User: The target is glutathione synthase from Chryseobacterium, possibly one domain of it: MLNKNFTKAEFVLNNENQYQLEYSIEEIGQGSNLTIERKKENGEFETIQAIITRLNDRIFIKWSEPFDGRLIFEN
The starting binder is a nanobody: EVQLVESGGGLVQPGGSLTLSCAASGFTVSEVTMAWYRQAPGKKRELVAYILVSGRTIYMKSVKGRFTISRDNAKNSVYLQMNSLRAEDTAVYYCAANYIERRKIYWGQGTLVTVSS

The two are predicted to dock like this:
Amino acid sequence: MLNKNFTKAEFVLNNENQYQLEYSIEEIGQGSNLTIERKKENGEFETIQAIITRLNDRIFIKWSEPFDGRLIFEN
Amino acid sequence: EVQLVESGGGLVQPGGSLTLSCAASGFTVSEVTMAWYRQAPGKKRELVAYILVSGRTIYMKSVKGRFTISRDNAKNSVYLQMNSLRAEDTAVYYCAANYIERRKIYWGQGTLVTVSS
Repeated sequence: MLNKNFTKAEFVLNNENQYQLEYSIEEIGQGSNLTIERKKENGEFETIQAIITRLNDRIFIKWSEPFDGRLIFEN
Repeated sequence: EVQLVESGGGLVQPGGSLTLSCAASGFTVSEVTMAWYRQAPGKKRELVAYILVSGRTIYMKSVKGRFTISRDNAKNSVYLQMNSLRAEDTAVYYCAANYIERRKIYWGQGTLVTVSS
């Protein structure tokens, strides 16, 4: 299992005014075993059930607000 | 006041190159995710490329390897280098500031790129 940290600054607004992260399959694999964790204020991580969508070789992770966190995935 | 001014559009033959420029004012480009979008006649506006605050870049599949987004923090500007242009790249190109802290996308006026023989 691999992980990749991200900060709230890496979110973007999509055309539906939703916050999303965007990765390629080259970065994180096919995304079939992708776990999204949000970093809490105490430094601990919690799993969240973000909406994951795919278009071509892109993977989108959608949430109601930007947050610091990490992806856990298999390459 | 946030302003984005695009330039560099025009008519180019297939296989040619163009560089689009976006001069920003009212904010610092290195602190905001910057993007290029495009809209062909009769189609929805679509993302072409982002450059994130970290400098990480993201491209749509059809332009990856042909287009390069970059920024020049000293000039407070963002660029799109477009190589190996195809007829399908014909569109109005928009610079955008994806300002997540304000939950708002700011748009330029657009610059027309026409790829035609």
Where do they meet?

Expert: The CDR loops sit against target strand residues, including V12, L13 and Y19, and reach the acidic E10 and E27. Numbering is sequential along each chain. All structures and outcomes here are computed, not measured.

User: The first step is Y50H/N98L. Binder Y50 and N98 both touch target V12, and N98 also contacts L13 and hydrogen-bonds to its backbone. What happens?

Expert: Predicted affinity decreases sharply, and no reliable pose emerges. Leucine cannot make asparagine's side-chain hydrogen bond, though either mutation could be responsible.

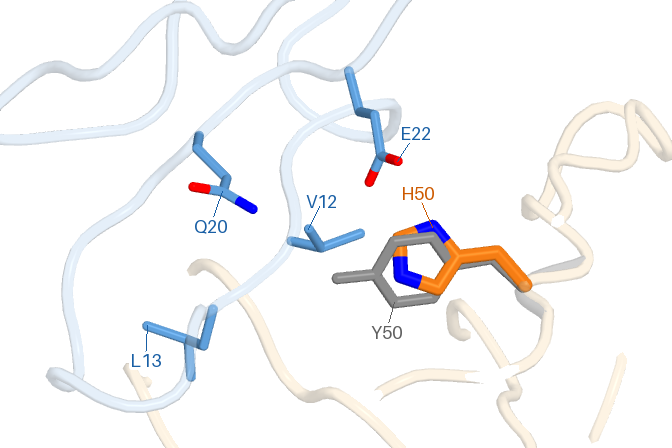
Y50H overlaid on the earlier pose, with the old side chain gray, the new orange, and target V12, L13 and E22 blue. Throughout, dashed lines are the polar contacts of just the one model drawn; the text follows the consensus of the predictions, so the two can differ.

User: And Y50N/R103M? In CDR3, R103 lies against target L13 and Y19 and bonds to the N17 backbone.

Expert: Computed binding goes far down, leaving the placement uncertain. Losing both an aromatic ring and arginine's hydrogen-bond donors may be too costly.

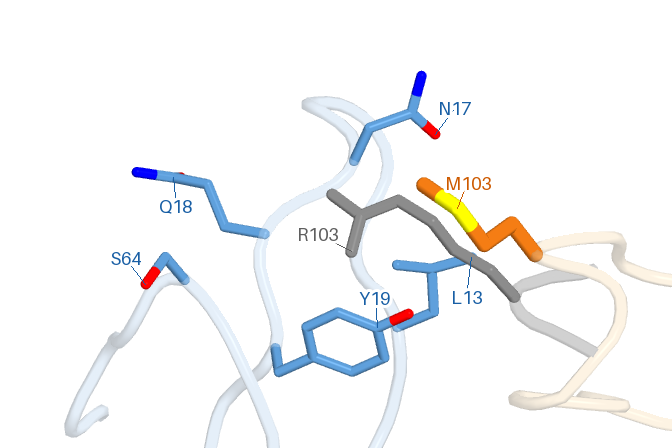
R103M beside target L13, N17 and Y19.

User: What about N98M/I100M? Binder I100 touches target V12, Y19 and P66, and its backbone bonds to Y19.

Expert: The pair is expected to hurt badly. The new contacts are unresolved, but methionine at 98 presumably forfeits the bond to target L13.

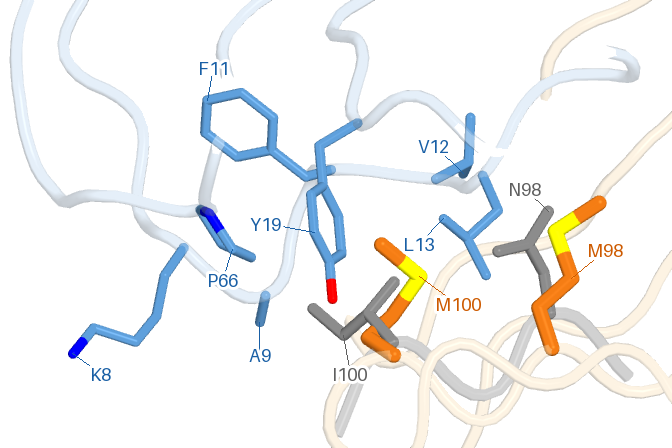
N98M/I100M near target V12, L13 and Y19.

User: Next is T33P/I100L. In CDR1, T33 rests on target V12.

Expert: Predicted affinity increases, making this the incumbent, the design that further mutations build on. P33 still meets V12, while L100 touches target F11, V12, L13 and Y19 and keeps its backbone bond. Binder Y37 and Y50 gain hydrogen bonds to target N15 and the L13 backbone respectively, though binder K64 loses its salt bridge to E26. Leucine may fit the hydrophobic patch better, or proline may stiffen CDR1.

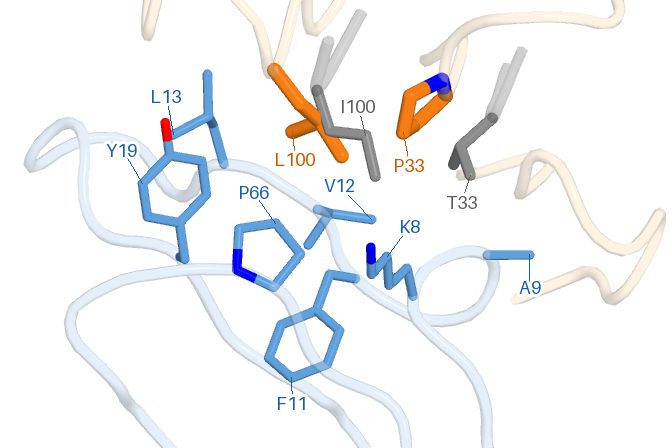
T33P/I100L with target F11, V12, L13 and Y19.

User: How about Y50I/V53F in CDR2? Y50 now holds target V12 and L13, and V53 touches target A9.

Expert: Computed binding drops steeply, with no dependable pose. Isoleucine lacks the hydroxyl for the L13 bond, and phenylalanine may crowd A9.

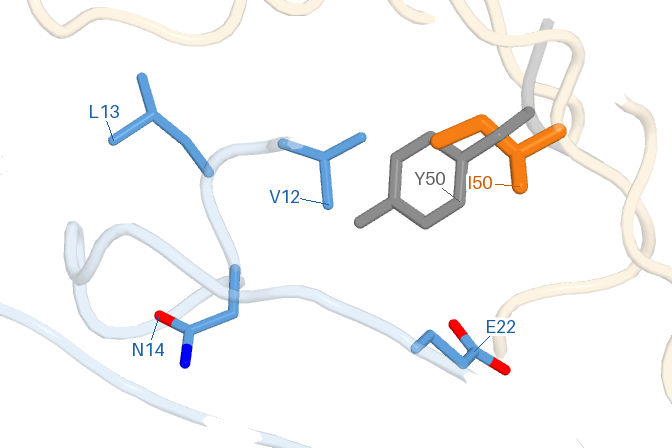
Y50I next to target V12 and L13.

User: And I58V/Y99R? Binder I58 leans on target E22, while Y99 only grazes target L13.

Expert: Predicted affinity decreases greatly, and the complex is unresolved. These modest contacts do not explain so large a loss.

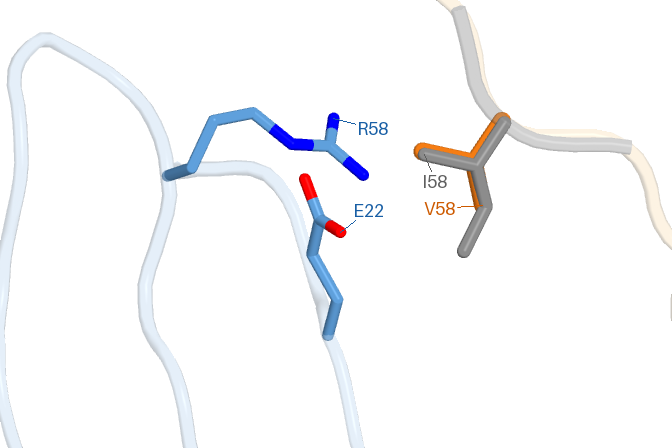
I58V facing target E22 and R58.

User: What does R103Y/K104R do? Binder R103 bonds to target N17 and touches Y19, and K104 skims target L13 and N17.

Expert: It is expected to hurt. Y103 contacts target L13, N17 and Y19 and bonds to the N17 backbone, while R104 stays peripheral. Binder Y37 and Y50 lose their hydrogen bonds, suggesting that extra local packing comes at the expense of fit elsewhere.

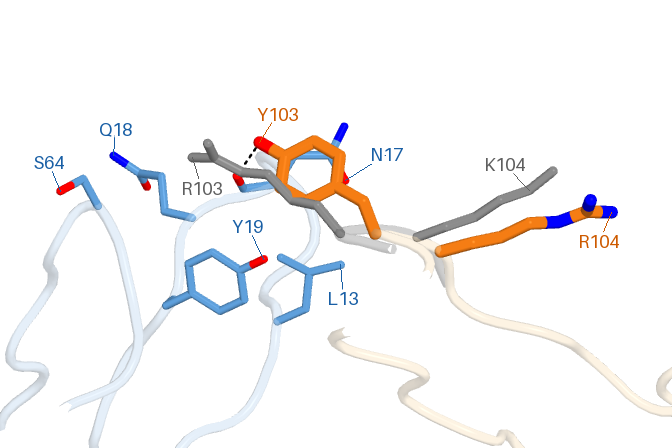
R103Y/K104R by target L13, N17 and Y19.

User: Consider N98S/L100F. Binder N98 bonds to target L13, and L100 covers the patch from target F11 to L13, plus Y19.

Expert: Computed binding goes down heavily. S98 hardly reaches the target, and although F100 adds target P66, the hydrogen bonds from binder Y37 and Y50 disappear. Serine is probably too short, and the ring may displace its neighbors.

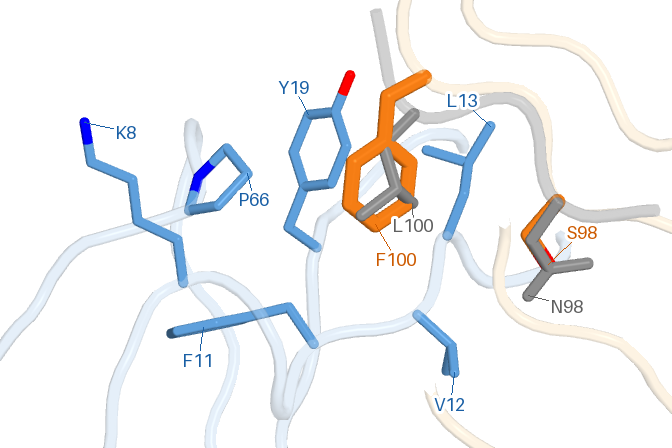
N98S/L100F among target V12, L13, Y19 and P66.

User: And L52R/R103M? Binder L52 lies across target E10 and V12, with R103 at target N17 and Y19.

Expert: A large decrease in predicted affinity follows, without a credible pose. Arginine might complement E10 but suits nonpolar V12 poorly, and methionine cannot replace the side-chain bond to N17.

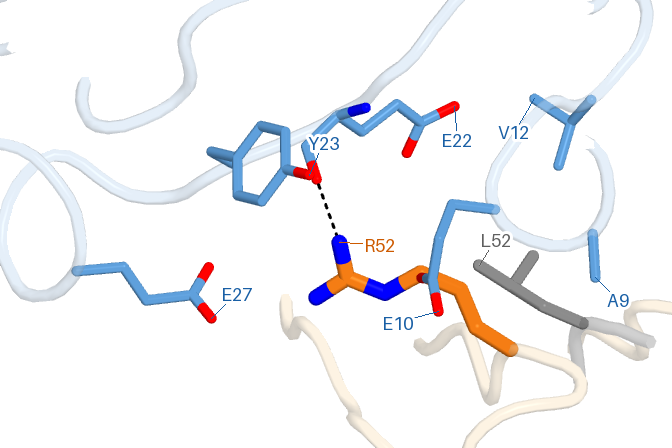
L52R near target E10, V12 and E27.

User: What of S54F/N98W? Binder S54 hydrogen-bonds to target A9 and E10, and N98 to target L13.

Expert: This is expected to hurt severely. The geometry is uncertain, but large rings replacing small polar residues probably bring crowding and broken hydrogen bonds.

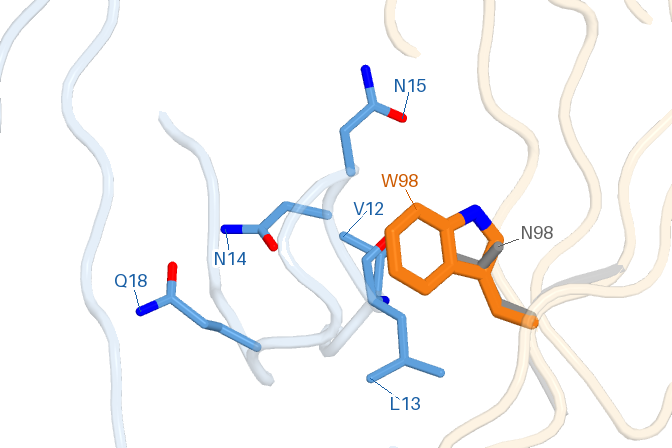
N98W overlaid on the earlier pose, by target L13, N14 and N15.

User: Next comes V53I/I105T. Binder V53 touches target A9, and I105 touches target L13.

Expert: Computed binding goes up, and this becomes the incumbent. I53 keeps the A9 contact and adds a backbone-to-backbone bond there. T105 only brushes target L13 and N17, while binder Y37 loses N15 and L100 loses F11. Better seating of CDR2 may outweigh those losses, but neither mutation is tested alone.

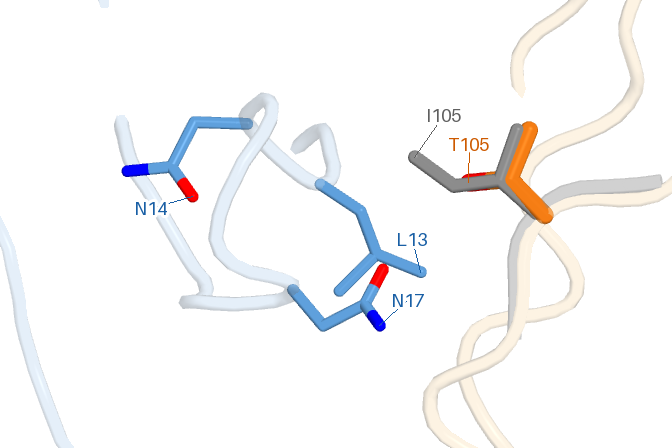
I105T alongside target L13, N14 and N17.

User: And V29F/V32N? Neither CDR1 residue touches the target consistently.

Expert: Predicted affinity increases, so both are carried forward. The new residues also lack steady contacts, but binder Y37 regains its bond to target N15 and the T105 backbone bonds to target N17, while L100 leaves target V12. An indirect effect on loop shape is plausible.

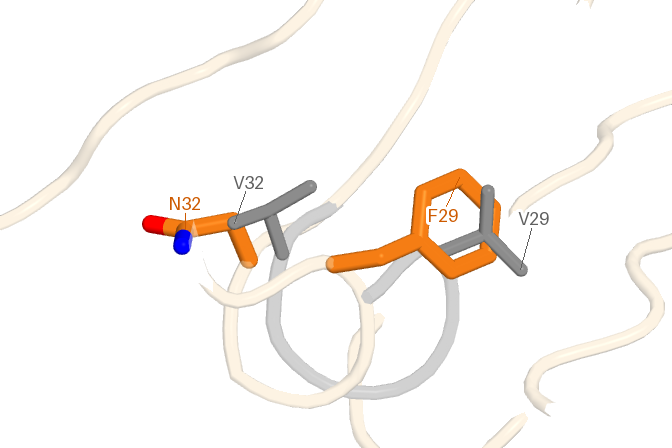
V29F/V32N, with no target residue close enough to draw.

User: How does L52D/R56Y fare? Binder L52 covers target E10 and V12. R56 forms salt bridges with target E10 and E27, bonds to the E22 backbone and touches Y23, near the like-charged target R58.

Expert: Computed binding plunges, and no convincing pose remains. Adding a negative charge and removing a positive one probably disfavors this acidic patch.

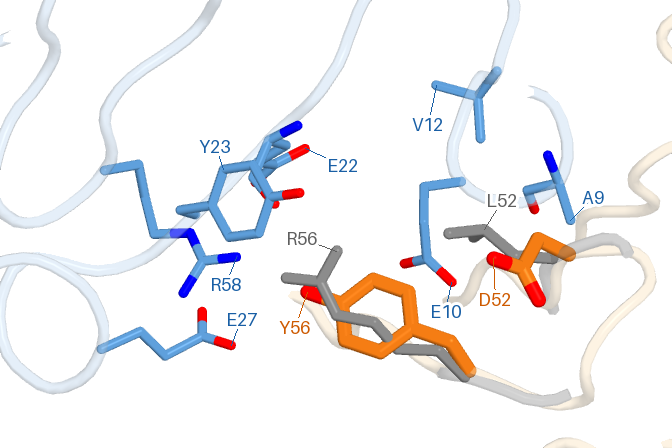
L52D/R56Y overlaid on the earlier pose, with target E10, V12, E22 and E27.

User: What about R103N/T105H? Both binder residues bond to target N17, and R103 also touches Y19.

Expert: Predicted affinity decreases. N103 bonds to target N17 and Y19, and H105 to target N14 and N17 while touching L13. However, binder Y37 loses N15 and L100 loses L13, so the added polar contacts may not repay the disturbed fit.

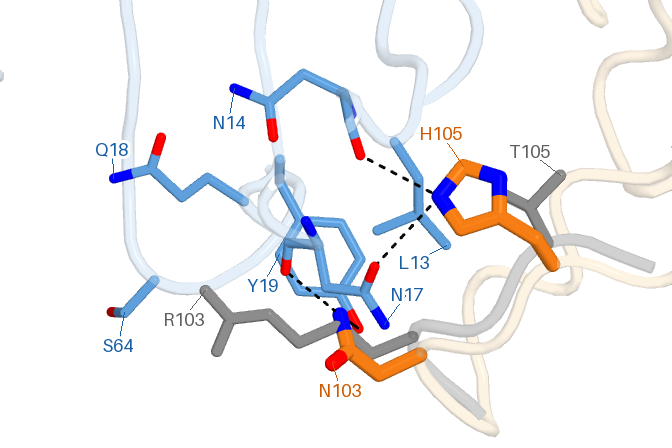
R103N/T105H near target L13, N14, N17 and Y19.

User: And P33W/I58L? Binder P33 sits on target V12, and I58 on target E22.

Expert: Computed binding goes down sharply, with the placement unresolved. Tryptophan may be too large for proline's space, though altered branching at 58 could also matter.

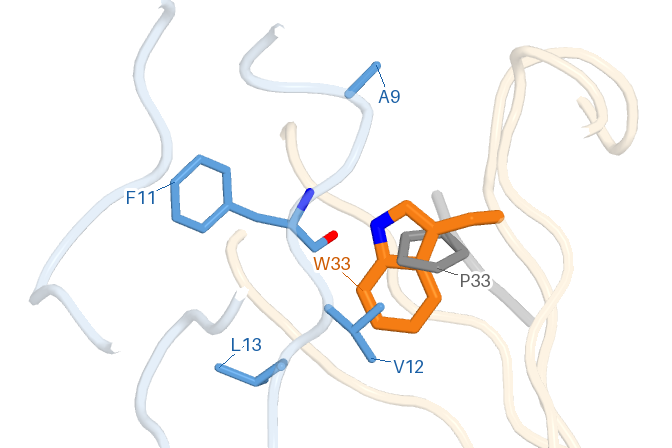
P33W beside target F11, V12 and L13.

User: What happens with I53L/R103F? Binder I53 bonds to the target backbone at A9, and R103 at N17.

Expert: They are expected to hurt greatly. L53 preserves the A9 contacts, whereas F103 touches target L13, N17 and Y19 without a hydrogen bond. Binder Y37 and T105 each lose a bond, and L52 leaves target V12. That points toward position 103 without isolating it.

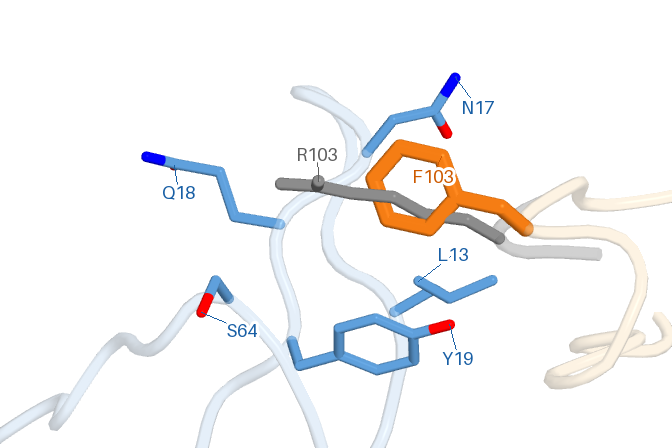
R103F against target L13, N17 and Y19.

User: And L52F/T105D? Binder L52 contacts target E10 and V12, and T105 bonds to target N17.

Expert: Predicted affinity falls far, and no pose is trustworthy. Extra bulk at 52 or a charge near target L13 could be the cause.

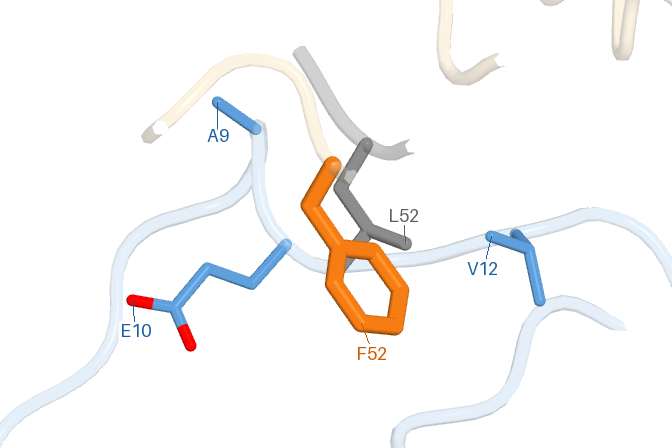
L52F by target A9, E10 and V12.

User: How about L100Q/T105A? Binder L100 touches target L13 and Y19, with T105 still at target N17.

Expert: Computed binding goes down steeply. Q100 retains target Y19 and bonds to the F11 backbone but leaves L13, while A105 has no stable contact. Binder Y37 and Y50 lose their bonds too. A new hydrogen bond apparently cannot offset the lost packing and N17 contacts.

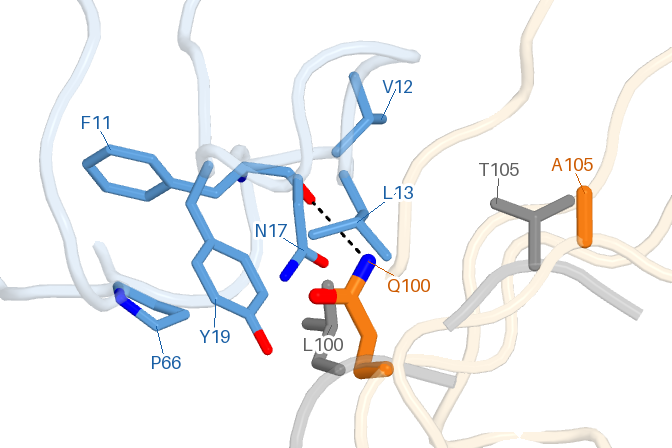
L100Q/T105A with target F11, L13, N17 and Y19.

User: Which design comes out best?

Expert: The incumbent carrying V29F/V32N/T33P/V53I/I100L/I105T has far higher predicted affinity than the start, and a confidently modelled interface: EVQLVESGGGLVQPGGSLTLSCAASGFTFSENPMAWYRQAPGKKRELVAYILISGRTIYMKSVKGRFTISRDNAKNSVYLQMNSLRAEDTAVYYCAANYLERRKTYWGQGTLVTVSS

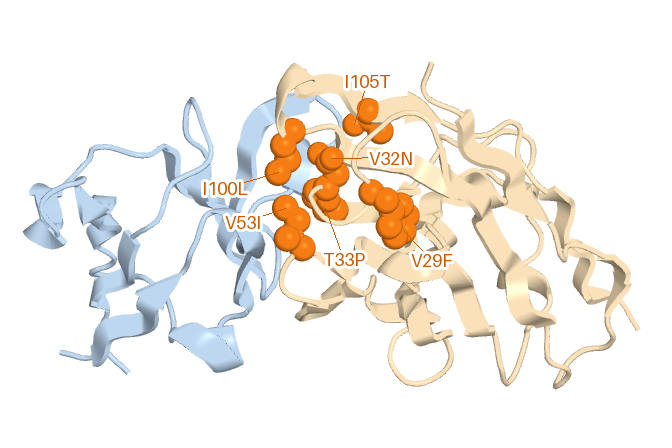
The final complex, with the target pale blue, the binder pale orange and the changed side chains as orange spheres.

User: What does this target want from a binder?

Expert: The predictions favor moderately sized nonpolar side chains on its hydrophobic patch: binder P33 and L52 on target V12, and L100 on target L13 and Y19. Around these, they favor hydrogen bonds to the target's backbone, from binder Y50 and N98 to L13, R103 to N17, and the I53 and S54 backbones to A9. Binder R56 supplies positive charge for target E10 and E27, I58 rests on target E22, and Y37 and T105 bond to target N15 and N17.

They disfavor bulky rings at binder 33, 52, 54 or 98, acidic residues near the target's glutamates, a polar residue at 100, and replacing Y50, N98 or R103. Because every step pairs two mutations, these single-position preferences remain inferences.